Q: What surface does this nanobody cover on its target, a winged helix-turn-helix domain-containing protein from Rothia?

The target sequence is: MSPEPVLSEPSPLPKLHEFMPAVLSYLSDGSVRTSKEIRSAVAEALGLSSRQLAAKLPSGRLVYADRTYWAYKYLEQWGAVKSPQHAHFVIMDKGRGLMVGMHYRRGGCQ

The starting nanobody is: EVQLQASGGGFVQPGGSLRLSCAASGSISSLLAVGWFRQAPGKEREFVSAIFTAGGGLSYYADSVKGRFTISRDNSKNTVYLQMNSLRAEDTATYYCAPTNPLNLGPLYDYWGQGTQVTVSS

Predicted structure:
Amino acid sequence: MSPEPVLSEPSPLPKLHEFMPAVLSYLSDGSVRTSKEIRSAVAEALGLSSRQLAAKLPSGRLVYADRTYWAYKYLEQWGAVKSPQHAHFVIMDKGRGLMVGMHYRRGGCQ
Amino acid sequence: EVQLQASGGGFVQPGGSLRLSCAASGSISSLLAVGWFRQAPGKEREFVSAIFTAGGGLSYYADSVKGRFTISRDNSKNTVYLQMNSLRAEDTATYYCAPTNPLNLGPLYDYWGQGTQVTVSS
């Protein structure tokens, strides 16, 4: 039995694909939002702890910020969102279709 | 509409290897992700691995296969591959590939094509 562990094995942050629904949900009202607004809203929606918010990549970049960035960049590449001007994003019909087509059980095993 | 067909299954001993192929009827770059799923008799279908077909080709793996399975793609052949190494009896299942919803790593559509049987002997 290990001694009392230091939190050297923190709860992992959600994976990139789990950030995508949070991005789309935040944009779902059709508003144009900045990358900074998206990052903050996604962190809140995913309920990230102080430890998760502070976690860093080897490059020094915050993990959650990097995953949020790649979340909306992949969504943009697929056409689910678009960038009408630098660092601004808005949902497109394809993104709404992705959200409608999602099927999953929230909070349960399955 | 791009259709995907899995192939390459077979019989293999524990510790062995197999490579599955997922051939697309059109360009896989028109899909955001392609995923592998498997279903053993009496169990629910479960996620195995997925690869984004655009960008840098990010890959995801179920914990049970990490380090043993490798997903890859060849856009010029419109094919996604699953290299399965260090196979175990628990990997025995019918394997399916499908267009994958990147938001939840689940299948994008309700229908499934023919799978390919992988049997790891006991």

A: It covers a largely helical, hydrophobic face. The binder's L32 in CDR1 lies against target W78, and its F52 in CDR2 against target M20 and Y74. In CDR3, L103 sits among the target's M20, P21, L24, L98 and M102. Nanobody numbering here is sequential along the chain. Every structure, and every gain, loss or tie in binding, is computed rather than measured.

Q: Does S29N in the binder reduce binding to the target?

A: No, it increases predicted binding, and this design becomes the running best. Neither serine nor asparagine at this CDR1 position keeps a steady hold on the target. Binder N101 gains a hydrogen bond to the backbone of target L98, so the benefit may be indirect.

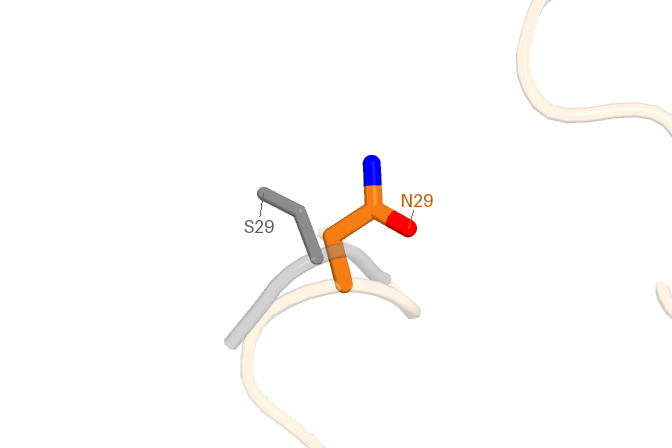
Close-up of S29N, with the old side chain gray and the new one orange; target residues, blue in these views, are too distant to appear. The close-ups each come from a single predicted structure, whose polar contacts are dashed; the text counts only contacts that most of the models share.

Q: Can you tell me whether G55F damages the interface?

A: No, it likely benefits binding, and it is carried forward. Glycine at this CDR2 position only grazes target Y74 and Q77, whereas phenylalanine rests against W70, K73, Y74 and Q77. The ring probably covers aromatic surface that glycine leaves exposed.

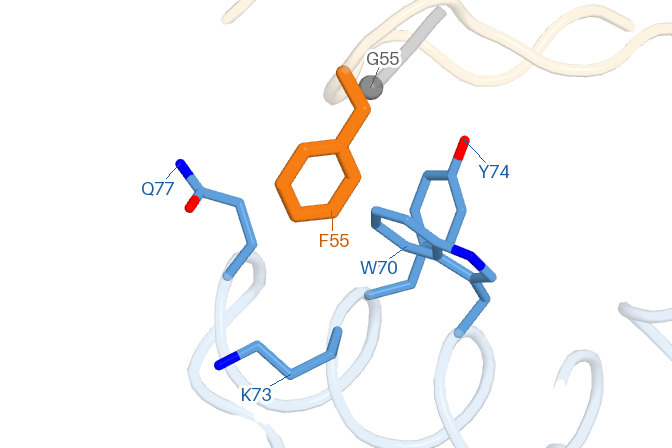
G55F beside target W70, K73, Y74 and Q77.

Q: Does F52G/A54E/F55G/L103F retain, exceed or fall short of the binding of the running best?

A: It falls far short in the predictions, and the binder has no reliable placement. The design strips two CDR2 rings from the target's aromatic patch, puts a charge where alanine meets target Y74 and Q77, and enlarges binder L103. Any of these could be responsible.

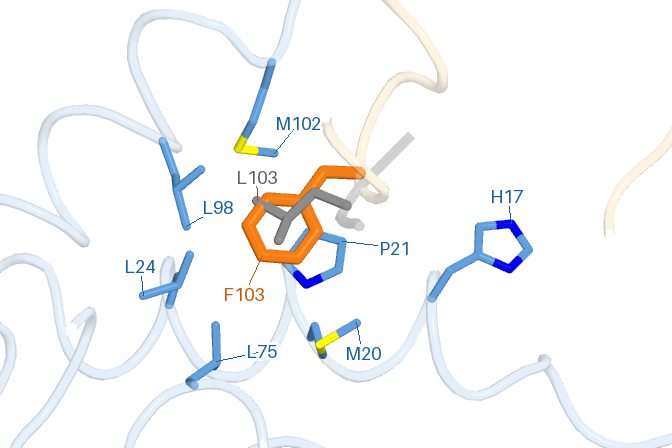
L103F with target residues including M20, P21, L24, L98 and M102.

Q: Would ordering L103V give me a better binder than I have now?

A: No, a far worse one is predicted, with no dependable bound structure. Leucine reaches the target's M20, P21, L24, L98, M99 and M102. Valine is also hydrophobic but is shorter, and probably cannot span this pocket.

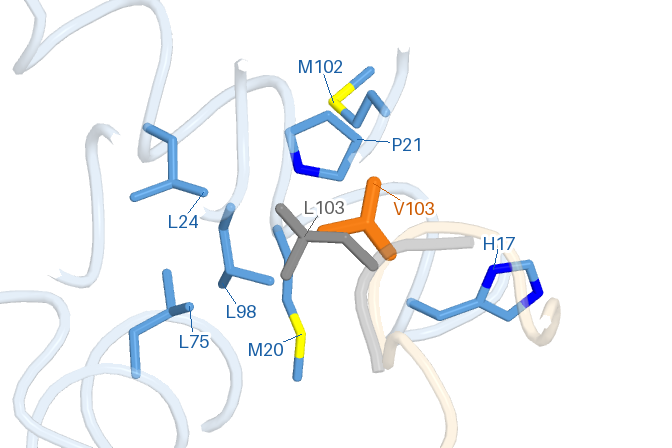
L103V among target M20, P21, L24, L98 and M102.

Q: Does L32I reduce binding?

A: Yes, predicted binding drops sharply. Leucine touches target W78 and L98, while isoleucine keeps only W78. The binder shifts, and its F52 and P102 both lose W78. Branching nearer the backbone may fit poorly with the loops as they stand in this design.

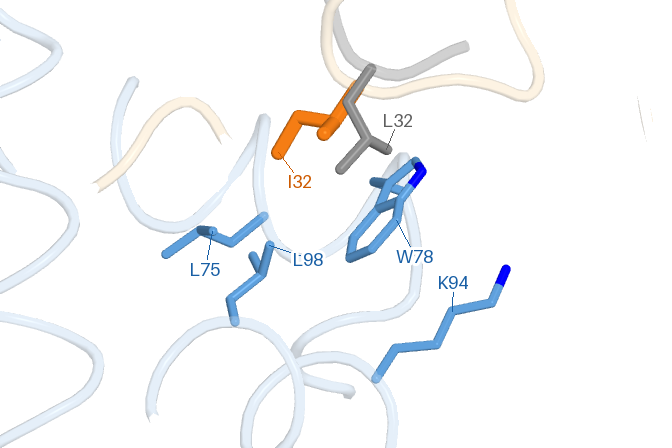
L32I near target L75, W78, K94 and L98.

Q: Is L31K damaging to the interface?

A: Yes, binding likely suffers badly, and no trustworthy pose emerges. Binder L31 has no steady target contact, so lost contacts do not explain this. The leucine may help to shape CDR1 in a way that a charged lysine cannot.

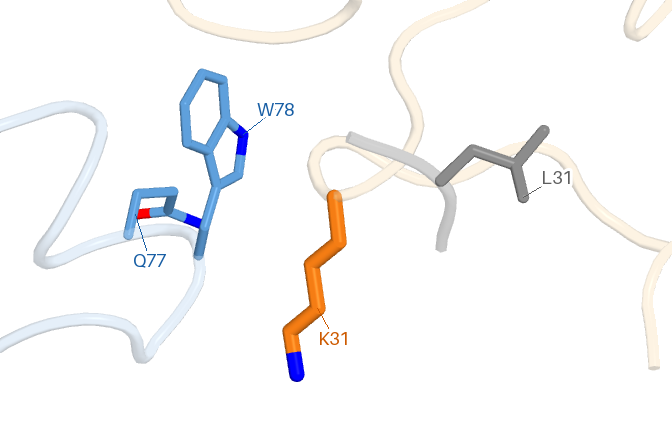
L31K laid onto the earlier design's pose, near target Q77 and W78.

Q: How does A54G compare with the running best?

A: It exceeds it in predicted binding and takes its place. Alanine leans on target Y74 and Q77, while glycine makes a backbone hydrogen bond to Y74. Binder T53 gains a backbone hydrogen bond to target W78, and binder F52 reaches target H17. Losing the methyl group plausibly lets CDR2 settle its backbone against the helix.

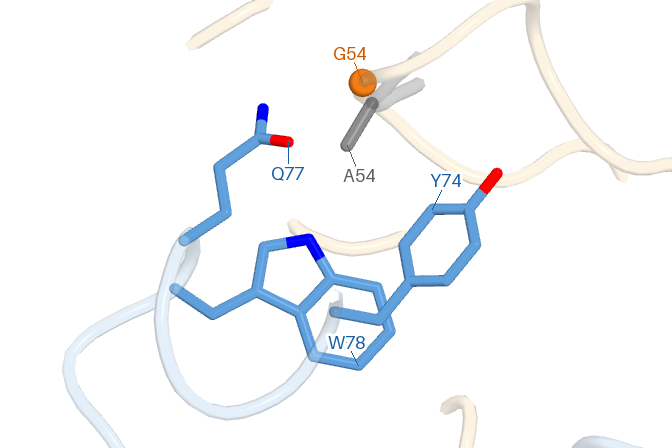
A54G beside target Y74, Q77 and W78.

Q: With that glycine in place, would L31K give me a better binder?

A: No, the prediction is for a much worse one. The lysine makes a backbone hydrogen bond to target W78, where leucine has no steady contact, and binder Y60 bonds to the backbone of target L16. However, binder L32 loses target W78 and L98, and binder T53 loses its bond to W78. The new bonds apparently cannot make up for this.

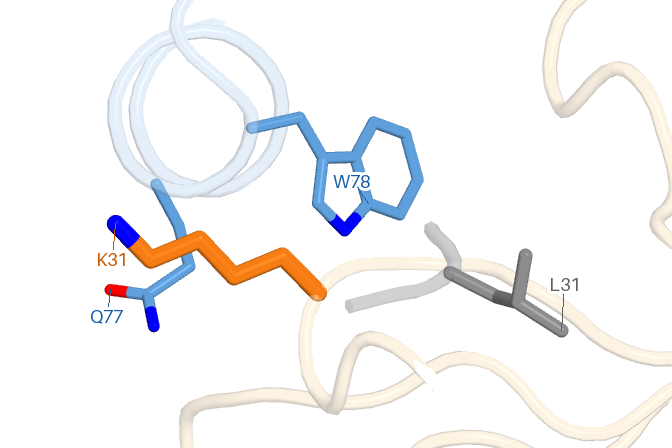
L31K near target Q77 and W78, with the old binder laid onto the new pose.

Q: Does S30D/L32I/G56P/L105F reduce binding?

A: No, predicted binding rises, making this the running best. Binder I32 keeps target W78 and L98 and adds K94. Proline 56, replacing a glycine with no steady contact, lies against target W70 and makes a backbone hydrogen bond to Y74. Binder F105 meets target H17 as leucine does, and position 30 still has no steady partner.

CDR2 also rearranges its contacts. T53 adds a hydrogen bond to target W78, and F55 gives up W70 while gaining a backbone bond to Q77. F52 and G54 lose their hold on target Y74. Proline may stiffen the loop usefully, but no single substitution can take the credit. Since L32I alone does badly in an earlier design, its effect seems to depend on its surroundings.

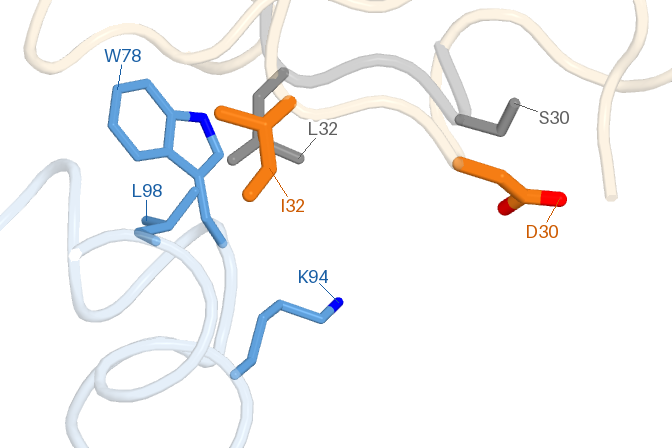
L32I and S30D, with target W78, K94 and L98.

Q: Could you say whether F55P/L58I/N104D/D110R harms the interface?

A: Yes, binding likely suffers greatly. Binder P55 still touches target Q77 but lacks the backbone hydrogen bond, perhaps because proline has no amide hydrogen or bends the loop. Binder I58 and D104 keep target Y74 and M102 respectively, and position 110 has no steady contact either way. Binder F52 loses target H17 and P56 loses W70, which suggests a disturbed CDR2 without singling out a substitution.

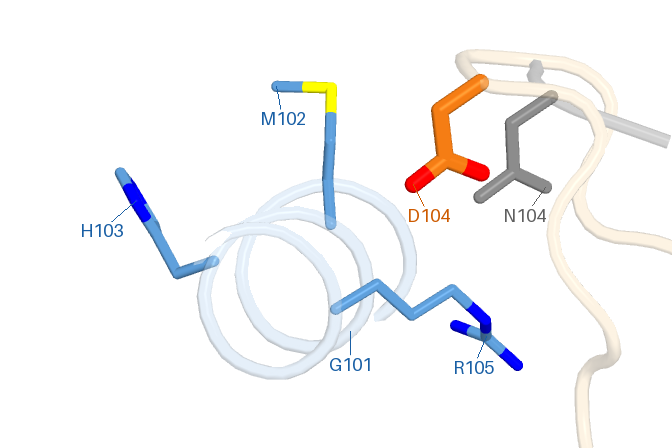
N104D near target G101, M102, H103 and R105.

Q: On the present running best, does L103V retain, exceed or fall short of its binding?

A: It falls short, as modelled. Valine keeps target M20 and P21 but loses L24, L98, M99 and M102. Binder N104 also leaves target M102, while F52 and T53 each lose a contact, despite gains for binder L58 and P102. Again, the pocket appears to need leucine's reach.

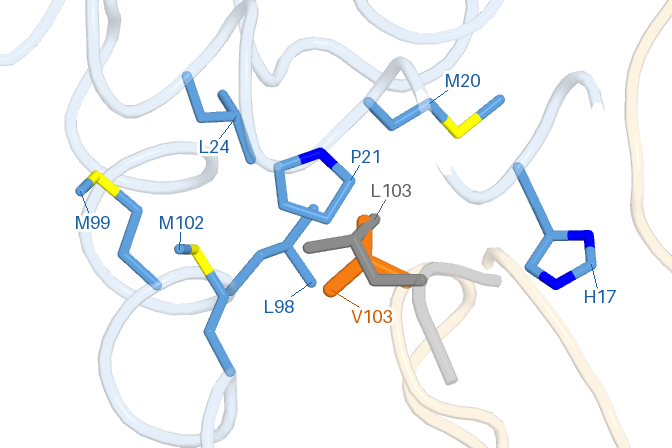
L103V with target M20, P21, L24, L98, M99 and M102.

Q: Would ordering G106R get me a better binder?

A: No, a roughly equivalent one is expected, so the running best stays. Neither residue at this CDR3 position steadily contacts the target, which may be why a large charged side chain is tolerated. Binder L58 picks up target L16, while binder L103 loses target M99.

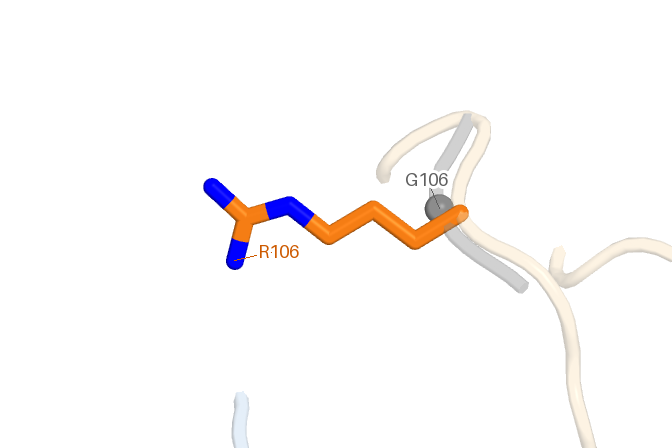
G106R, with no target residue near enough to be drawn.

Q: Does G54D/F55L/F105M/D110A weaken binding?

A: Yes, predicted binding is far weaker, with no convincing placement. Binder G54 skims target Y74, Q77 and W78, so aspartate might crowd that spot with a charge. The design also replaces the ring against target H17, the residue bonded to target Q77, and an aspartate with no steady contact, so the cause remains open.

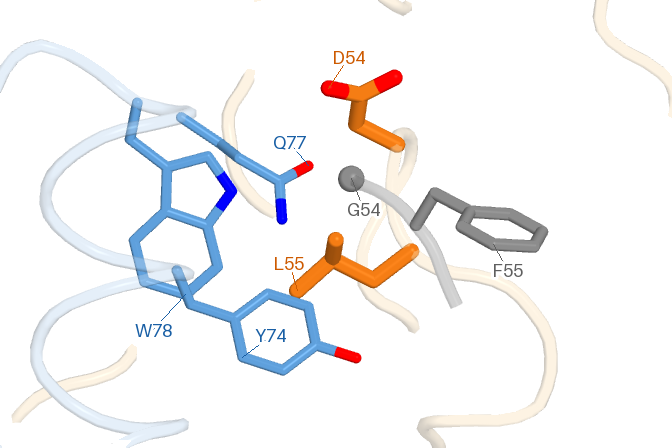
F55L and G54D laid onto the earlier design's pose, by target Y74, Q77 and W78.

Q: Does L31K damage the interface now that its neighbors are D30 and I32?

A: Yes, binding likely suffers. Neither leucine nor lysine steadily touches the target here, so the contacts offer no explanation. Lysine fares worse in each setting, which suggests that binder L31 supports the loop.

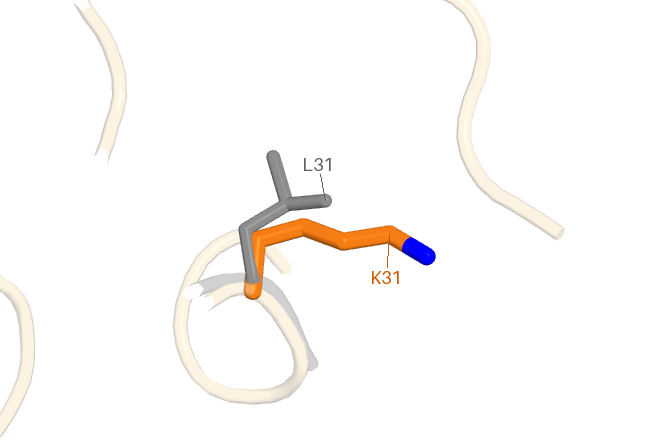
L31K with the old binder laid onto the new pose and no target residue close enough to show.

Q: Where does L108A stand against the running best?

A: Its predicted binding falls short. This CDR3 leucine only brushes target L98. With alanine the binder shifts, and the residue brushes target H103 instead. The leucine's bulk may help to hold CDR3 in position.

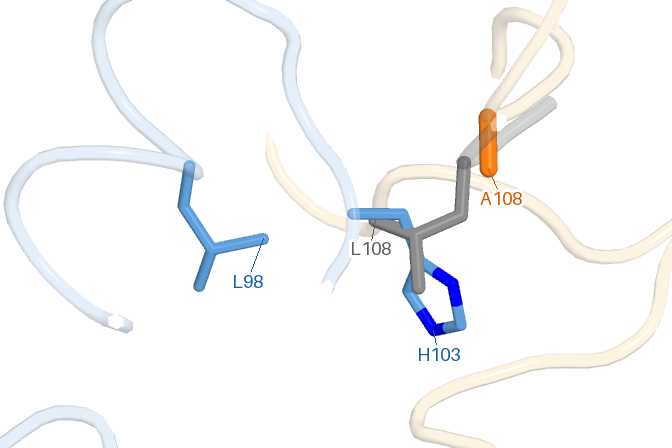
L108A near target L98 and H103.

Q: Would N101D be a better binder to order?

A: No, it is predicted to be far worse, and its pose is uncertain. Binder N101 hydrogen bonds to the backbone of target L98. Aspartate has a similar shape but lacks the amide donor, and its negative charge would probably sit poorly against a backbone carbonyl.

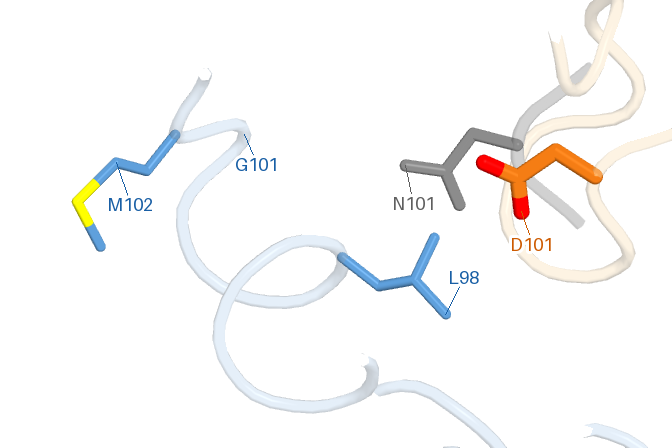
N101D beside target L98, G101 and M102.

Q: Does I32V/G54L/L58F/N101R reduce binding?

A: Yes, it greatly reduces computed binding and leaves no credible pose. The design shortens the side chain against target W78, K94 and L98, and adds bulk at two CDR2 positions beside target Y74. It also replaces the asparagine bonded to target L98. Each is a plausible cause, but they cannot be separated here.

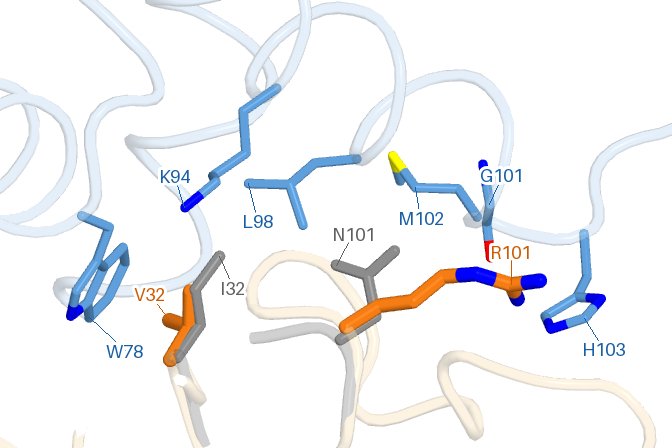
N101R and I32V laid onto the earlier design's pose, with target residues including W78, K94, L98 and M102.

Q: Can you tell me whether I32L/F52L/F55L/P56G hurts the interface?

A: Yes, binding likely suffers severely. Binder L32 loses target K94, and L52 trades target H17 and W78 for Y74. Binder G56 loses proline's contact with target W70 and its bond to Y74, although L55 picks up both and keeps the bond to Q77. Binder T53 loses its backbone bond to target W78, and binder L103 loses target M99. A looser grip around W78 may contribute, but no one substitution can be blamed.

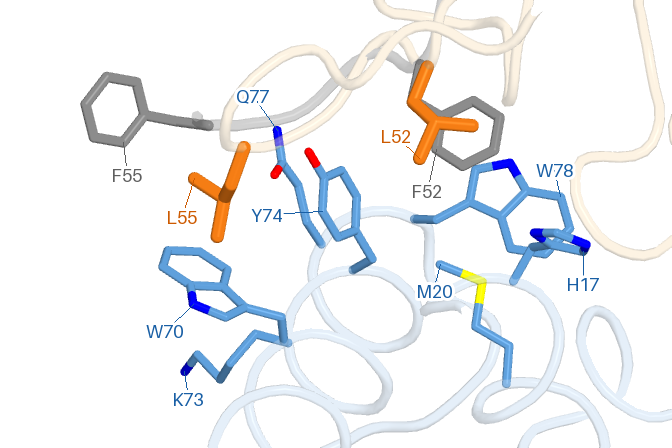
F55L and F52L with target residues including H17, W70, Y74, Q77 and W78.

Q: Which design is best overall?

A: The one carrying S29N/S30D/L32I/A54G/G55F/G56P/L105F. It is predicted to bind far better than the start, with a confidently modelled interface.

Its sequence is: EVQLQASGGGFVQPGGSLRLSCAASGSINDLIAVGWFRQAPGKEREFVSAIFTGFPGLSYYADSVKGRFTISRDNSKNTVYLQMNSLRAEDTATYYCAPTNPLNFGPLYDYWGQGTQVTVSS

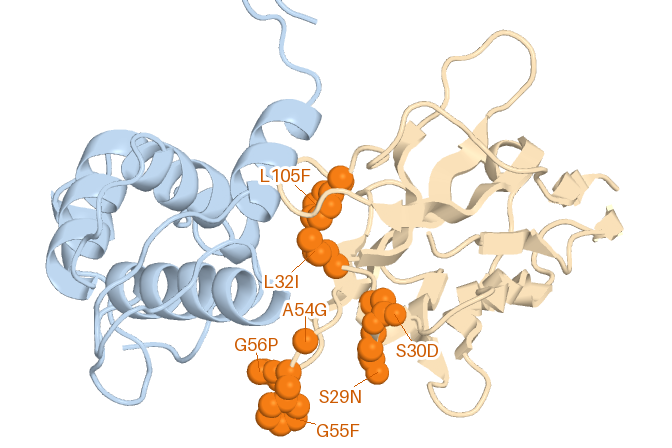
The final complex, with the target pale blue, the binder pale orange and side chains that differ from the start as orange spheres.

Q: What does this target want from a binder?

A: The predictions favor leucine at binder position 103, filling the pocket of target M20, P21, L24, L98, M99 and M102, with a neutral asparagine at 101 bonding to the backbone of target L98. Around target W78 they favor hydrophobic cover from binder I32, F52 and P102, plus hydrogen bonds from T53. Along target W70, Y74 and Q77, they favor a closely fitting CDR2, with glycine at 54, phenylalanine at 55 and, in the best combination, proline at 56. The binder's aromatic F52, Y60 and F105 surround target H17.

They disfavor shortening binder L103, putting a negative charge at 101, placing lysine at 31 and trimming L108, even though those last two positions have little direct contact. Isoleucine at 32 is favored only alongside the substitutions that accompany it in the best design.